Researcher: The starting design is an antibody Fv against a DUF86 domain-containing protein from Sulfobacillus.

Target: MMARPRAYLEQILQSLDRIASYAADGSRAFFESPLLQDGIVHNLELIGASVKELPADLLAGYPDIPWSSIARMRDRLAHHYLGLDLELVWEVVGHDLPPLKDAVVAMLRTMGQVPE

Starting design: VH: EVKLHQSGAELVNPGASVKISCKAPGYILNSAYMEWVKQRPGHGLEWIGEINPSDGWINYNEKFKDKATFTADTSSNTAYMQLSSLTSDDSAVYYCAKPNFIYWGQGTTVTVSS VL: DIELTQSPSSMYASLGERVTITCKASQDVSKYLNWFQQKPGKSPKTLIYHTKHLADGVPSRFSGSGSGQDYSLIISSLEFEDMGIYYCLQVGFLPETFGGGTKLELK

A model of the two together, with the target as the first chain:
Amino acid sequence: MMARPRAYLEQILQSLDRIASYAADGSRAFFESPLLQDGIVHNLELIGASVKELPADLLAGYPDIPWSSIARMRDRLAHHYLGLDLELVWEVVGHDLPPLKDAVVAMLRTMGQVPE
Amino acid sequence: EVKLHQSGAELVNPGASVKISCKAPGYILNSAYMEWVKQRPGHGLEWIGEINPSDGWINYNEKFKDKATFTADTSSNTAYMQLSSLTSDDSAVYYCAKPNFIYWGQGTTVTVSS
Amino acid sequence: DIELTQSPSSMYASLGERVTITCKASQDVSKYLNWFQQKPGKSPKTLIYHTKHLADGVPSRFSGSGSGQDYSLIISSLEFEDMGIYYCLQVGFLPETFGGGTKLELK
């Protein structure tokens, strides 16, 4: 049986680490920098795309993670006229992403390989 | 007052099908998900499911997977929901909404004659 | 499915009164909790999205708060046009689910 969930999990972990790096200087730096904003939002979109490819039975093992909201994250963060709700982006980064990273690391360990 | 525009009320026979349309104004991008909701007195509101026309992603509530079918026409900014094999339990007001339910349609009343 | 329990199911309040409506989820919904108002014969109108963010055009007397399983909608000073039914809705987990509603009537 050929399943490639590990590749998607590694892509998610890479994007999470990039977001953490971009967010490291705090909310003031984020709100003042279109570059940091664009970097974080782009990686949130990549995470959402990768989550859509993960097997449902794998996700079911982590029911406290809002997988459907993460998969649809860009659409949930957008104002249709005004672009992105940056305050909401910052809240999601601080609240949703740390538990997601813990879950992704745990999934990778279950598969016998954990990125260092 | 941004509103999604839905097709008009339907009076239909049991066993028939109905197709409800929901058109977004041109300034609302149709790449976002369209949500569908059923409202009946005494049964509250129920999420039917959603469609994203840009990537073809569809989620149905398991309760409605054999009842509802979603399609969309991106050239006209219109989403559709078809309800099949209608019974009296399908008599309700049906709403479309944009993600996070920020924008709602005006509702489409479906009445299945007995 | 995540159950949302609103309290109270109905209430009477006077103009100018502070009104609080609560929504308790059967599990943590990660702040993916919205509030909307519906008047008889009318479509819903979203008030609050993602716990506390005010939708465009909604008066500042409306506010939201909460986390985990426990969320609140607050009307700081009730006005006549605020009569109607208020619903909470979670959009974090599939299937998305609605509260049973709170009917707010003028005393």

How does it sit?

Modeller: Numbering runs sequentially along each chain. VH E35, VH E50 and VL E96 form salt bridges with the target's helical R72, while VH N100 and VL Y32 meet R76. VH also reaches the target's K52 and the loop bearing H80 and Y81, and VL spreads over D64 to S69, H79, L88 and E91. All structures and outcomes here are computed, with each replacement judged by how a structure predictor rates the interface, so nothing is measured.

Researcher: VH D55, in CDR-H2, forms a salt bridge with the target's K52. What does D to L at position 55 do?

Modeller: Predicted affinity is far lower, and the variant has no reliable pose. Leucine cannot pair with lysine's charge, so that bridge probably helps anchor the Fv. The starting design remains the parent, the best so far and the base for the next variant.

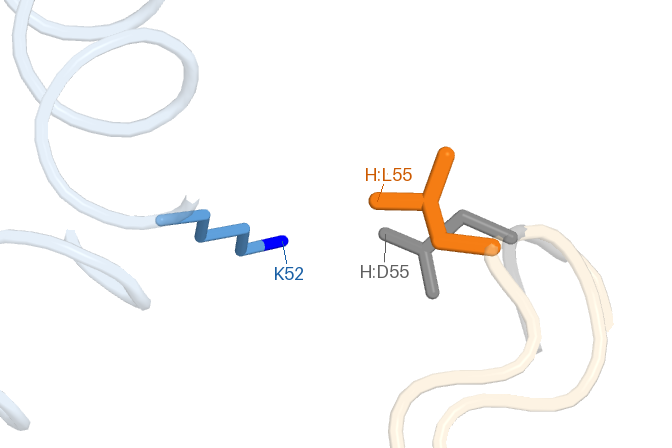
D to L at VH position 55 near target K52, with the variant laid onto the parent's pose, the old side chain gray, the new one orange and the target blue. Dashes in these pictures mark polar contacts in a single prediction; only those that persist from model to model count as bonds in the text.

Researcher: VH I102, in CDR-H3, has no consistent target contact. What about I to H at position 102?

Modeller: This variant is predicted to bind better and becomes the parent. Histidine hydrogen-bonds to the backbone of the target's A78, which isoleucine's side chain cannot do, and that likely explains the gain. Elsewhere, VH E35 gains a bridge to R76 and VL Y49 meets L88, while VL K52 loses its bridge to E91.

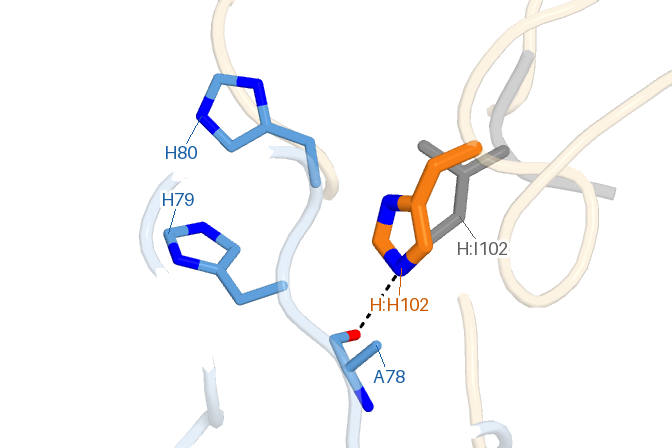
I to H at VH position 102, with target A78, H79 and H80.

Researcher: VL V91, in CDR-L3, rests against the target's R76 and hydrogen-bonds to S69 through its backbone. How does V to E at position 91 fare?

Modeller: It is a poorer predicted binder. Glutamate keeps those contacts and adds a salt bridge and a backbone bond to R76, but VH E35 loses its own R76 bridge, VH H102 its bond to A78, and VH Y27 its contact with Y81. The new acid may compete for an arginine that already has a partner.

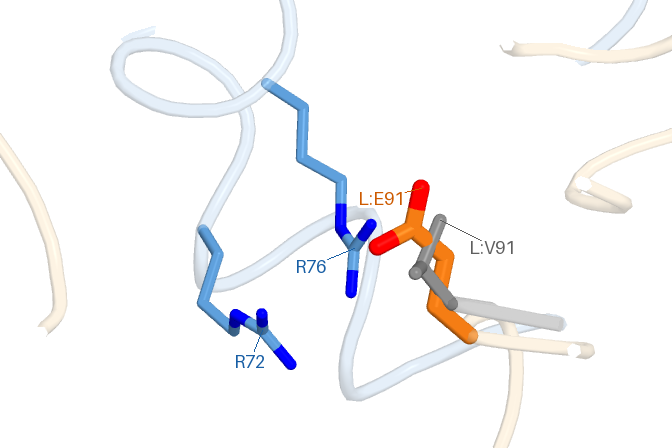
V to E at VL position 91, with target R72 and R76.

Researcher: VH Y27, in CDR-H1, lies against the target's Y81. And with Y to N at position 27?

Modeller: Predicted affinity is lower. Asparagine still touches Y81, but the VH E35 bridge to R72 and the VH H102 bond to A78 disappear. A broad aromatic ring probably seats this edge better than a small amide.

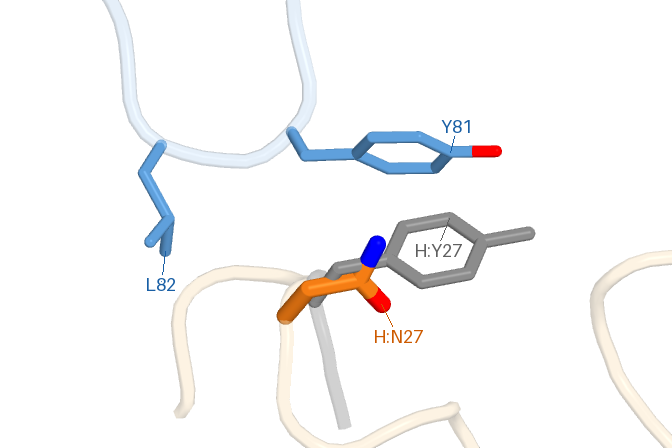
Y to N at VH position 27, with target Y81 and L82.

Researcher: VH S31, in the same loop, makes no regular contact with the target. What comes of S to D at position 31?

Modeller: It is a better predicted binder and is carried forward. Aspartate makes no regular contact either, though VH N100 gains a backbone hydrogen bond to the target's D75. The effect may be indirect, through loop shape or attraction to a basic patch; the contacts do not settle it.

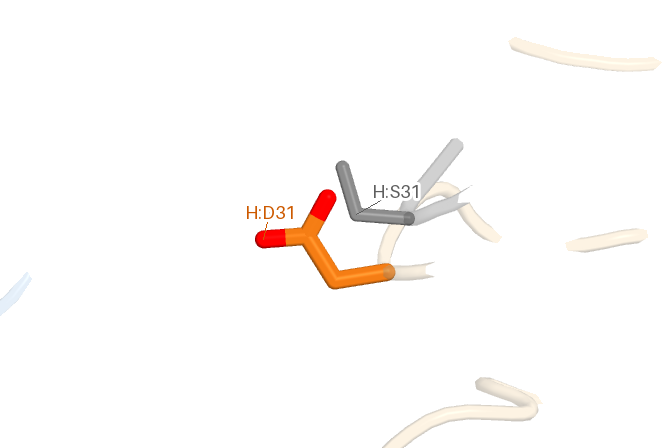
S to D at VH position 31, with no target residue close enough to draw.

Researcher: VL K52, in CDR-L2, now only grazes the target's E91. What happens with K to V at position 52?

Modeller: The variant is predicted to bind far worse. Valine also grazes E91, while VH I28 and Y103 come away from Y81, and VH H102 from A78. Losing a positive charge near E91 may matter, but so faint a contact hardly explains the size of the drop.

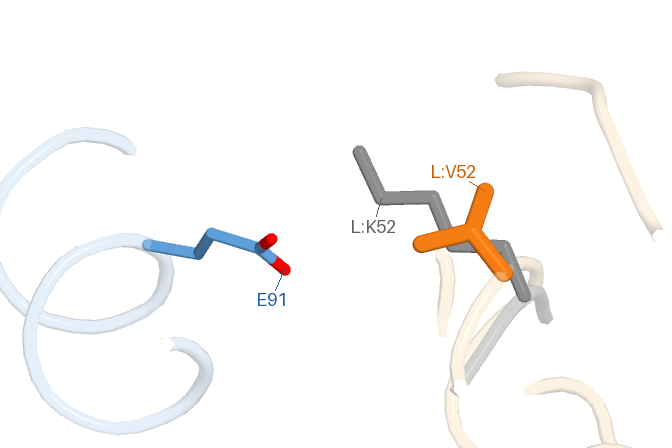
K to V at VL position 52, with target E91.

Researcher: The backbone of VL G92, in CDR-L3, hydrogen-bonds to the target's S68. What about G to K at position 92?

Modeller: Predicted affinity falls. Lysine meets P66 and bonds to the backbone of D64, but the S68 bond goes, and VH V2 and I28 leave Y81. A long side chain here may shift the whole Fv.

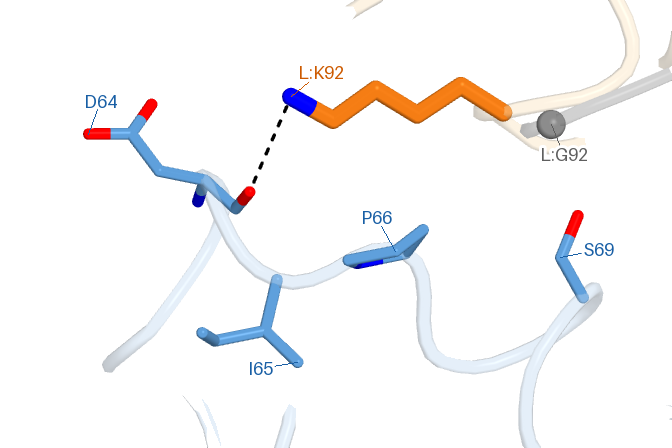
G to K at VL position 92, with target D64, I65, P66 and S69.

Researcher: VH E50, in CDR-H2, lies against the target's R72 and bridges to both R72 and R76. How does E to D at position 50 compare?

Modeller: Predicted affinity is higher, making this the parent. Aspartate retains only the R72 bridge, and VL V91 loses a backbone bond to R72. Fewer contacts do not explain a gain, but a shorter acid may fit more comfortably among the charged side chains here.

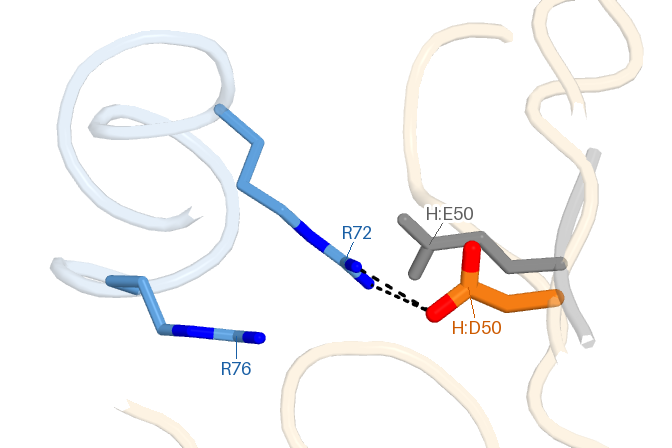
E to D at VH position 50, with target R72 and R76.

Researcher: In this parent, VL V91 touches the target's R76 and makes backbone bonds to S69 and R76. What does V to E at position 91 do here?

Modeller: It is a far poorer predicted binder. Glutamate again bridges to R76, and VH E35 again loses its bridge there. The backbone bond to R76 and the VH V2 contact with Y81 go too. Both results suggest that this cluster accommodates a small nonpolar residue better than another acid.

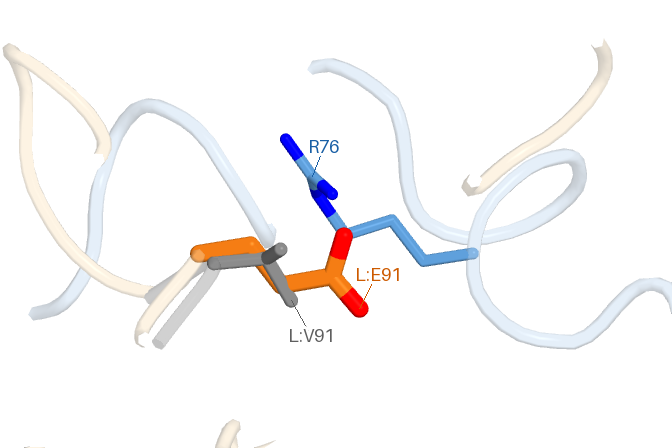
V to E at VL position 91, with target R76.

Researcher: The framework residue VL Y49 hydrogen-bonds to the target's H79 and D85 and nestles against both, plus L88. And Y to D at position 49?

Modeller: That is predicted to bind much worse. Aspartate merely brushes L88, and VH loses contacts with Y81 and R76. It is probably too short to replace the ring and hydroxyl, and it brings negative charge toward D85.

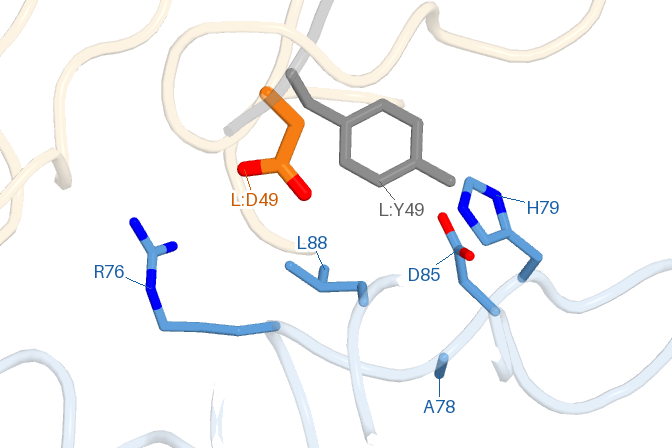
Y to D at VL position 49, with target R76, A78, H79, D85 and L88.

Researcher: VL D56, in CDR-L2, touches the target's H80 and hydrogen-bonds to it. What follows from D to S at position 56?

Modeller: Predicted affinity is about the same, so the parent stays. Serine only skims H79 and H80, suggesting that the hydrogen bond contributes little, perhaps because water can substitute.

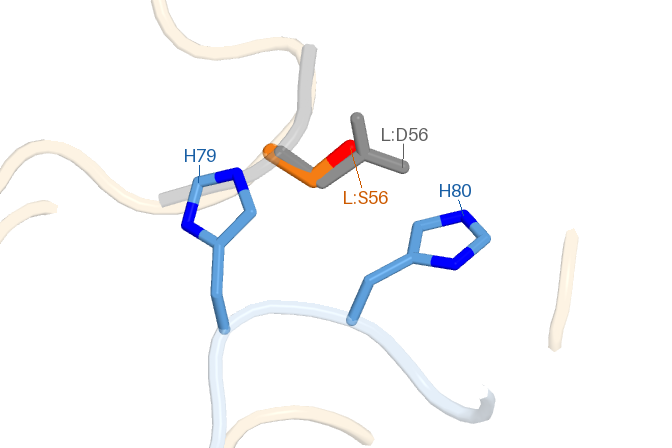
D to S at VL position 56, with target H79 and H80.

Researcher: VH W57, in CDR-H2, leans on the target's K52. How about W to Y at position 57?

Modeller: The variant is predicted to bind about as well and is not kept. Tyrosine leans on K52 too, and VH N100 gains a hydrogen bond to R76. Either ring seems able to support the lysine's long side chain.

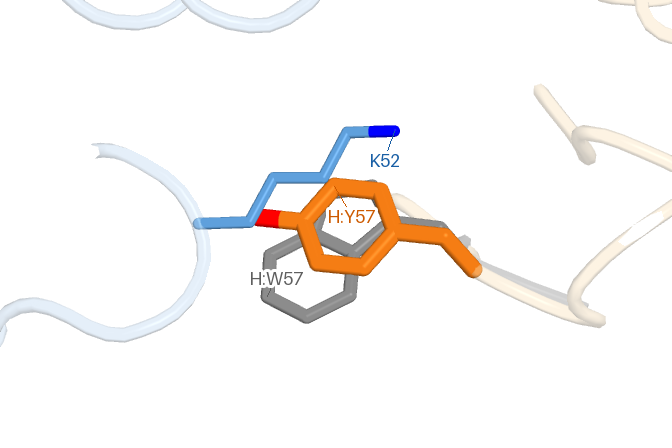
W to Y at VH position 57, with target K52.

Researcher: VH Y33, in CDR-H1, hydrogen-bonds to the target's K52, lies against R72 and D75, and has a backbone bond to D75. What does Y to I at position 33 do?

Modeller: It is a comparable predicted binder, leaving the parent in place. Isoleucine keeps everything but the K52 bond. VH E35 and VL E96 lose their R72 bridges, while VH W57 gains contact with R72. Nonpolar bulk may be enough here.

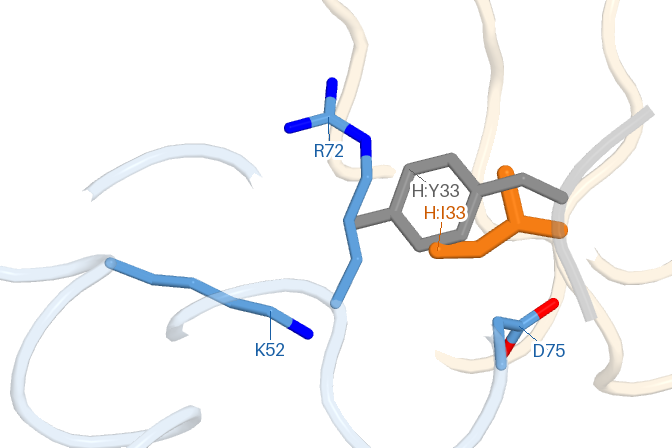
Y to I at VH position 33, with target K52, R72 and D75.

Researcher: VL S30, in CDR-L1, just brushes the target's D64. And S to A at position 30?

Modeller: Predicted affinity is essentially unchanged, and the parent stands. Alanine has no lasting contact, so the serine hydroxyl probably adds little.

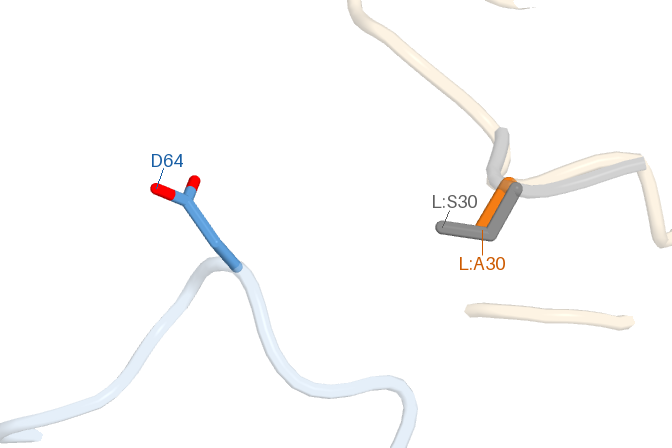
S to A at VL position 30, with target D64.

Researcher: VH L29, in CDR-H1, lightly touches the target's R74 and Y81. What about L to F at position 29?

Modeller: This is a much poorer predicted binder. Phenylalanine makes no consistent target contact, and VH P99 and H102 both come off A78, although VH N100 gains a bond to R76. This position often faces inward in antibodies, so a larger ring may reshape the loop and disturb CDR-H3.

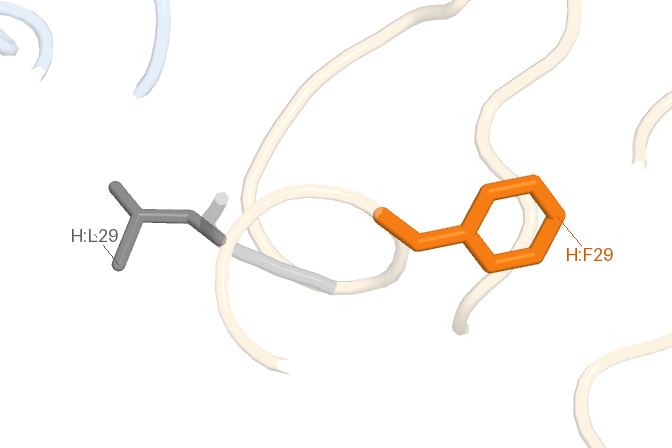
L to F at VH position 29, with the parent laid onto the variant's pose and no target residue close enough to draw.

Researcher: Back at VL G92, with its backbone bond to the target's S68, what comes of G to Q at position 92?

Modeller: It is predicted to bind worse. Glutamine preserves that bond and meets P66, but VL F93 loses P66 and VL Y32 loses R76. Losing the S68 bond therefore cannot explain both this and the lysine result. More likely, long side chains crowd P66, or the loop needs glycine's flexibility.

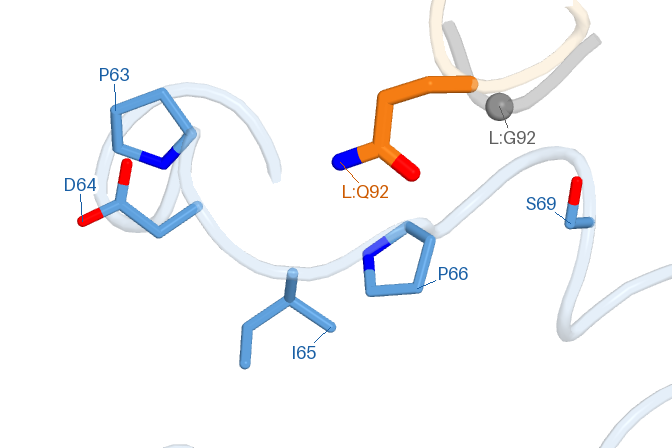
G to Q at VL position 92, with target P63, D64, I65, P66 and S69.

Researcher: VH A32, in CDR-H1, makes slight contact with the target's D75. How does A to L at position 32 fare?

Modeller: Predicted affinity hardly moves, and the replacement is not kept. Leucine only grazes R74 and D75, so there seems to be room for bulk but little to gain from it.

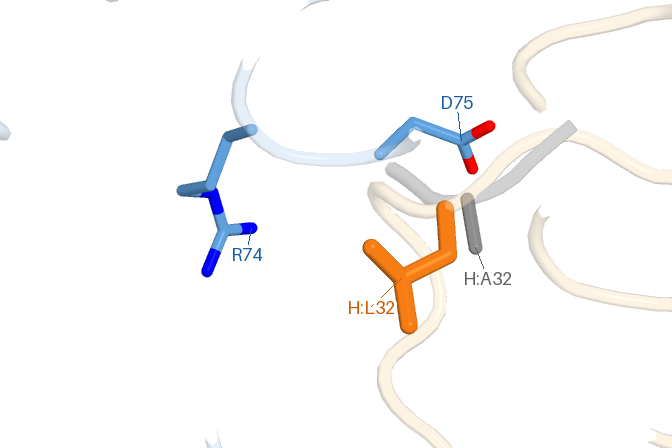
A to L at VH position 32, with target R74 and D75.

Researcher: Which design is best overall?

Modeller: The one carrying three VH replacements: S to D at position 31, E to D at position 50 and I to H at position 102. It has a confidently modelled interface and is predicted to bind far better than the start.

Final design: VH: EVKLHQSGAELVNPGASVKISCKAPGYILNDAYMEWVKQRPGHGLEWIGDINPSDGWINYNEKFKDKATFTADTSSNTAYMQLSSLTSDDSAVYYCAKPNFHYWGQGTTVTVSS VL: DIELTQSPSSMYASLGERVTITCKASQDVSKYLNWFQQKPGKSPKTLIYHTKHLADGVPSRFSGSGSGQDYSLIISSLEFEDMGIYYCLQVGFLPETFGGGTKLELK

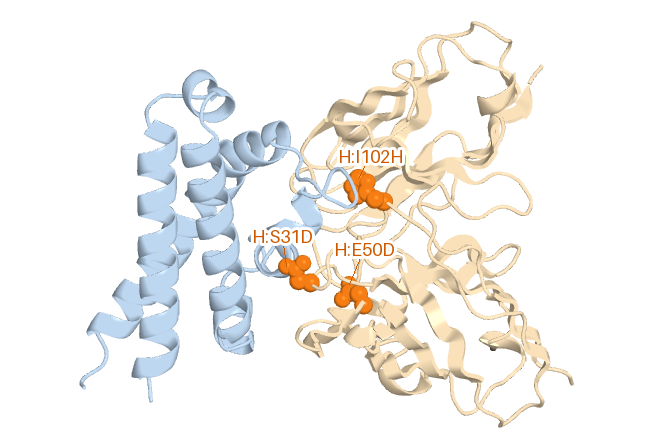
The final complex, with the target pale blue, the binder pale orange and side chains that differ from the start as orange spheres.

Researcher: What does this target want from a binder?

Modeller: The predictions favor acids for its basic residues: VH E35, VH D50 and VL E96 around R72 and R76, and VH D55 opposite K52. Aspartate is also preferred at VH 31, for less clear reasons. The target's A78 to Y81 loop suits a hydrogen-bonding histidine at VH 102 and tyrosines at VH 27 and VL 49, the latter also reaching D85 and L88. VH 32, 33 and 57 and VL 30 and 56 tolerate the replacements tried.

The predictions argue against another acid at VL 91, long side chains at VL 92, and stripping the charge from VH 55 or the ring from VH 27 or VL 49. They also favor keeping VH L29 and VL K52, however little those touch the target.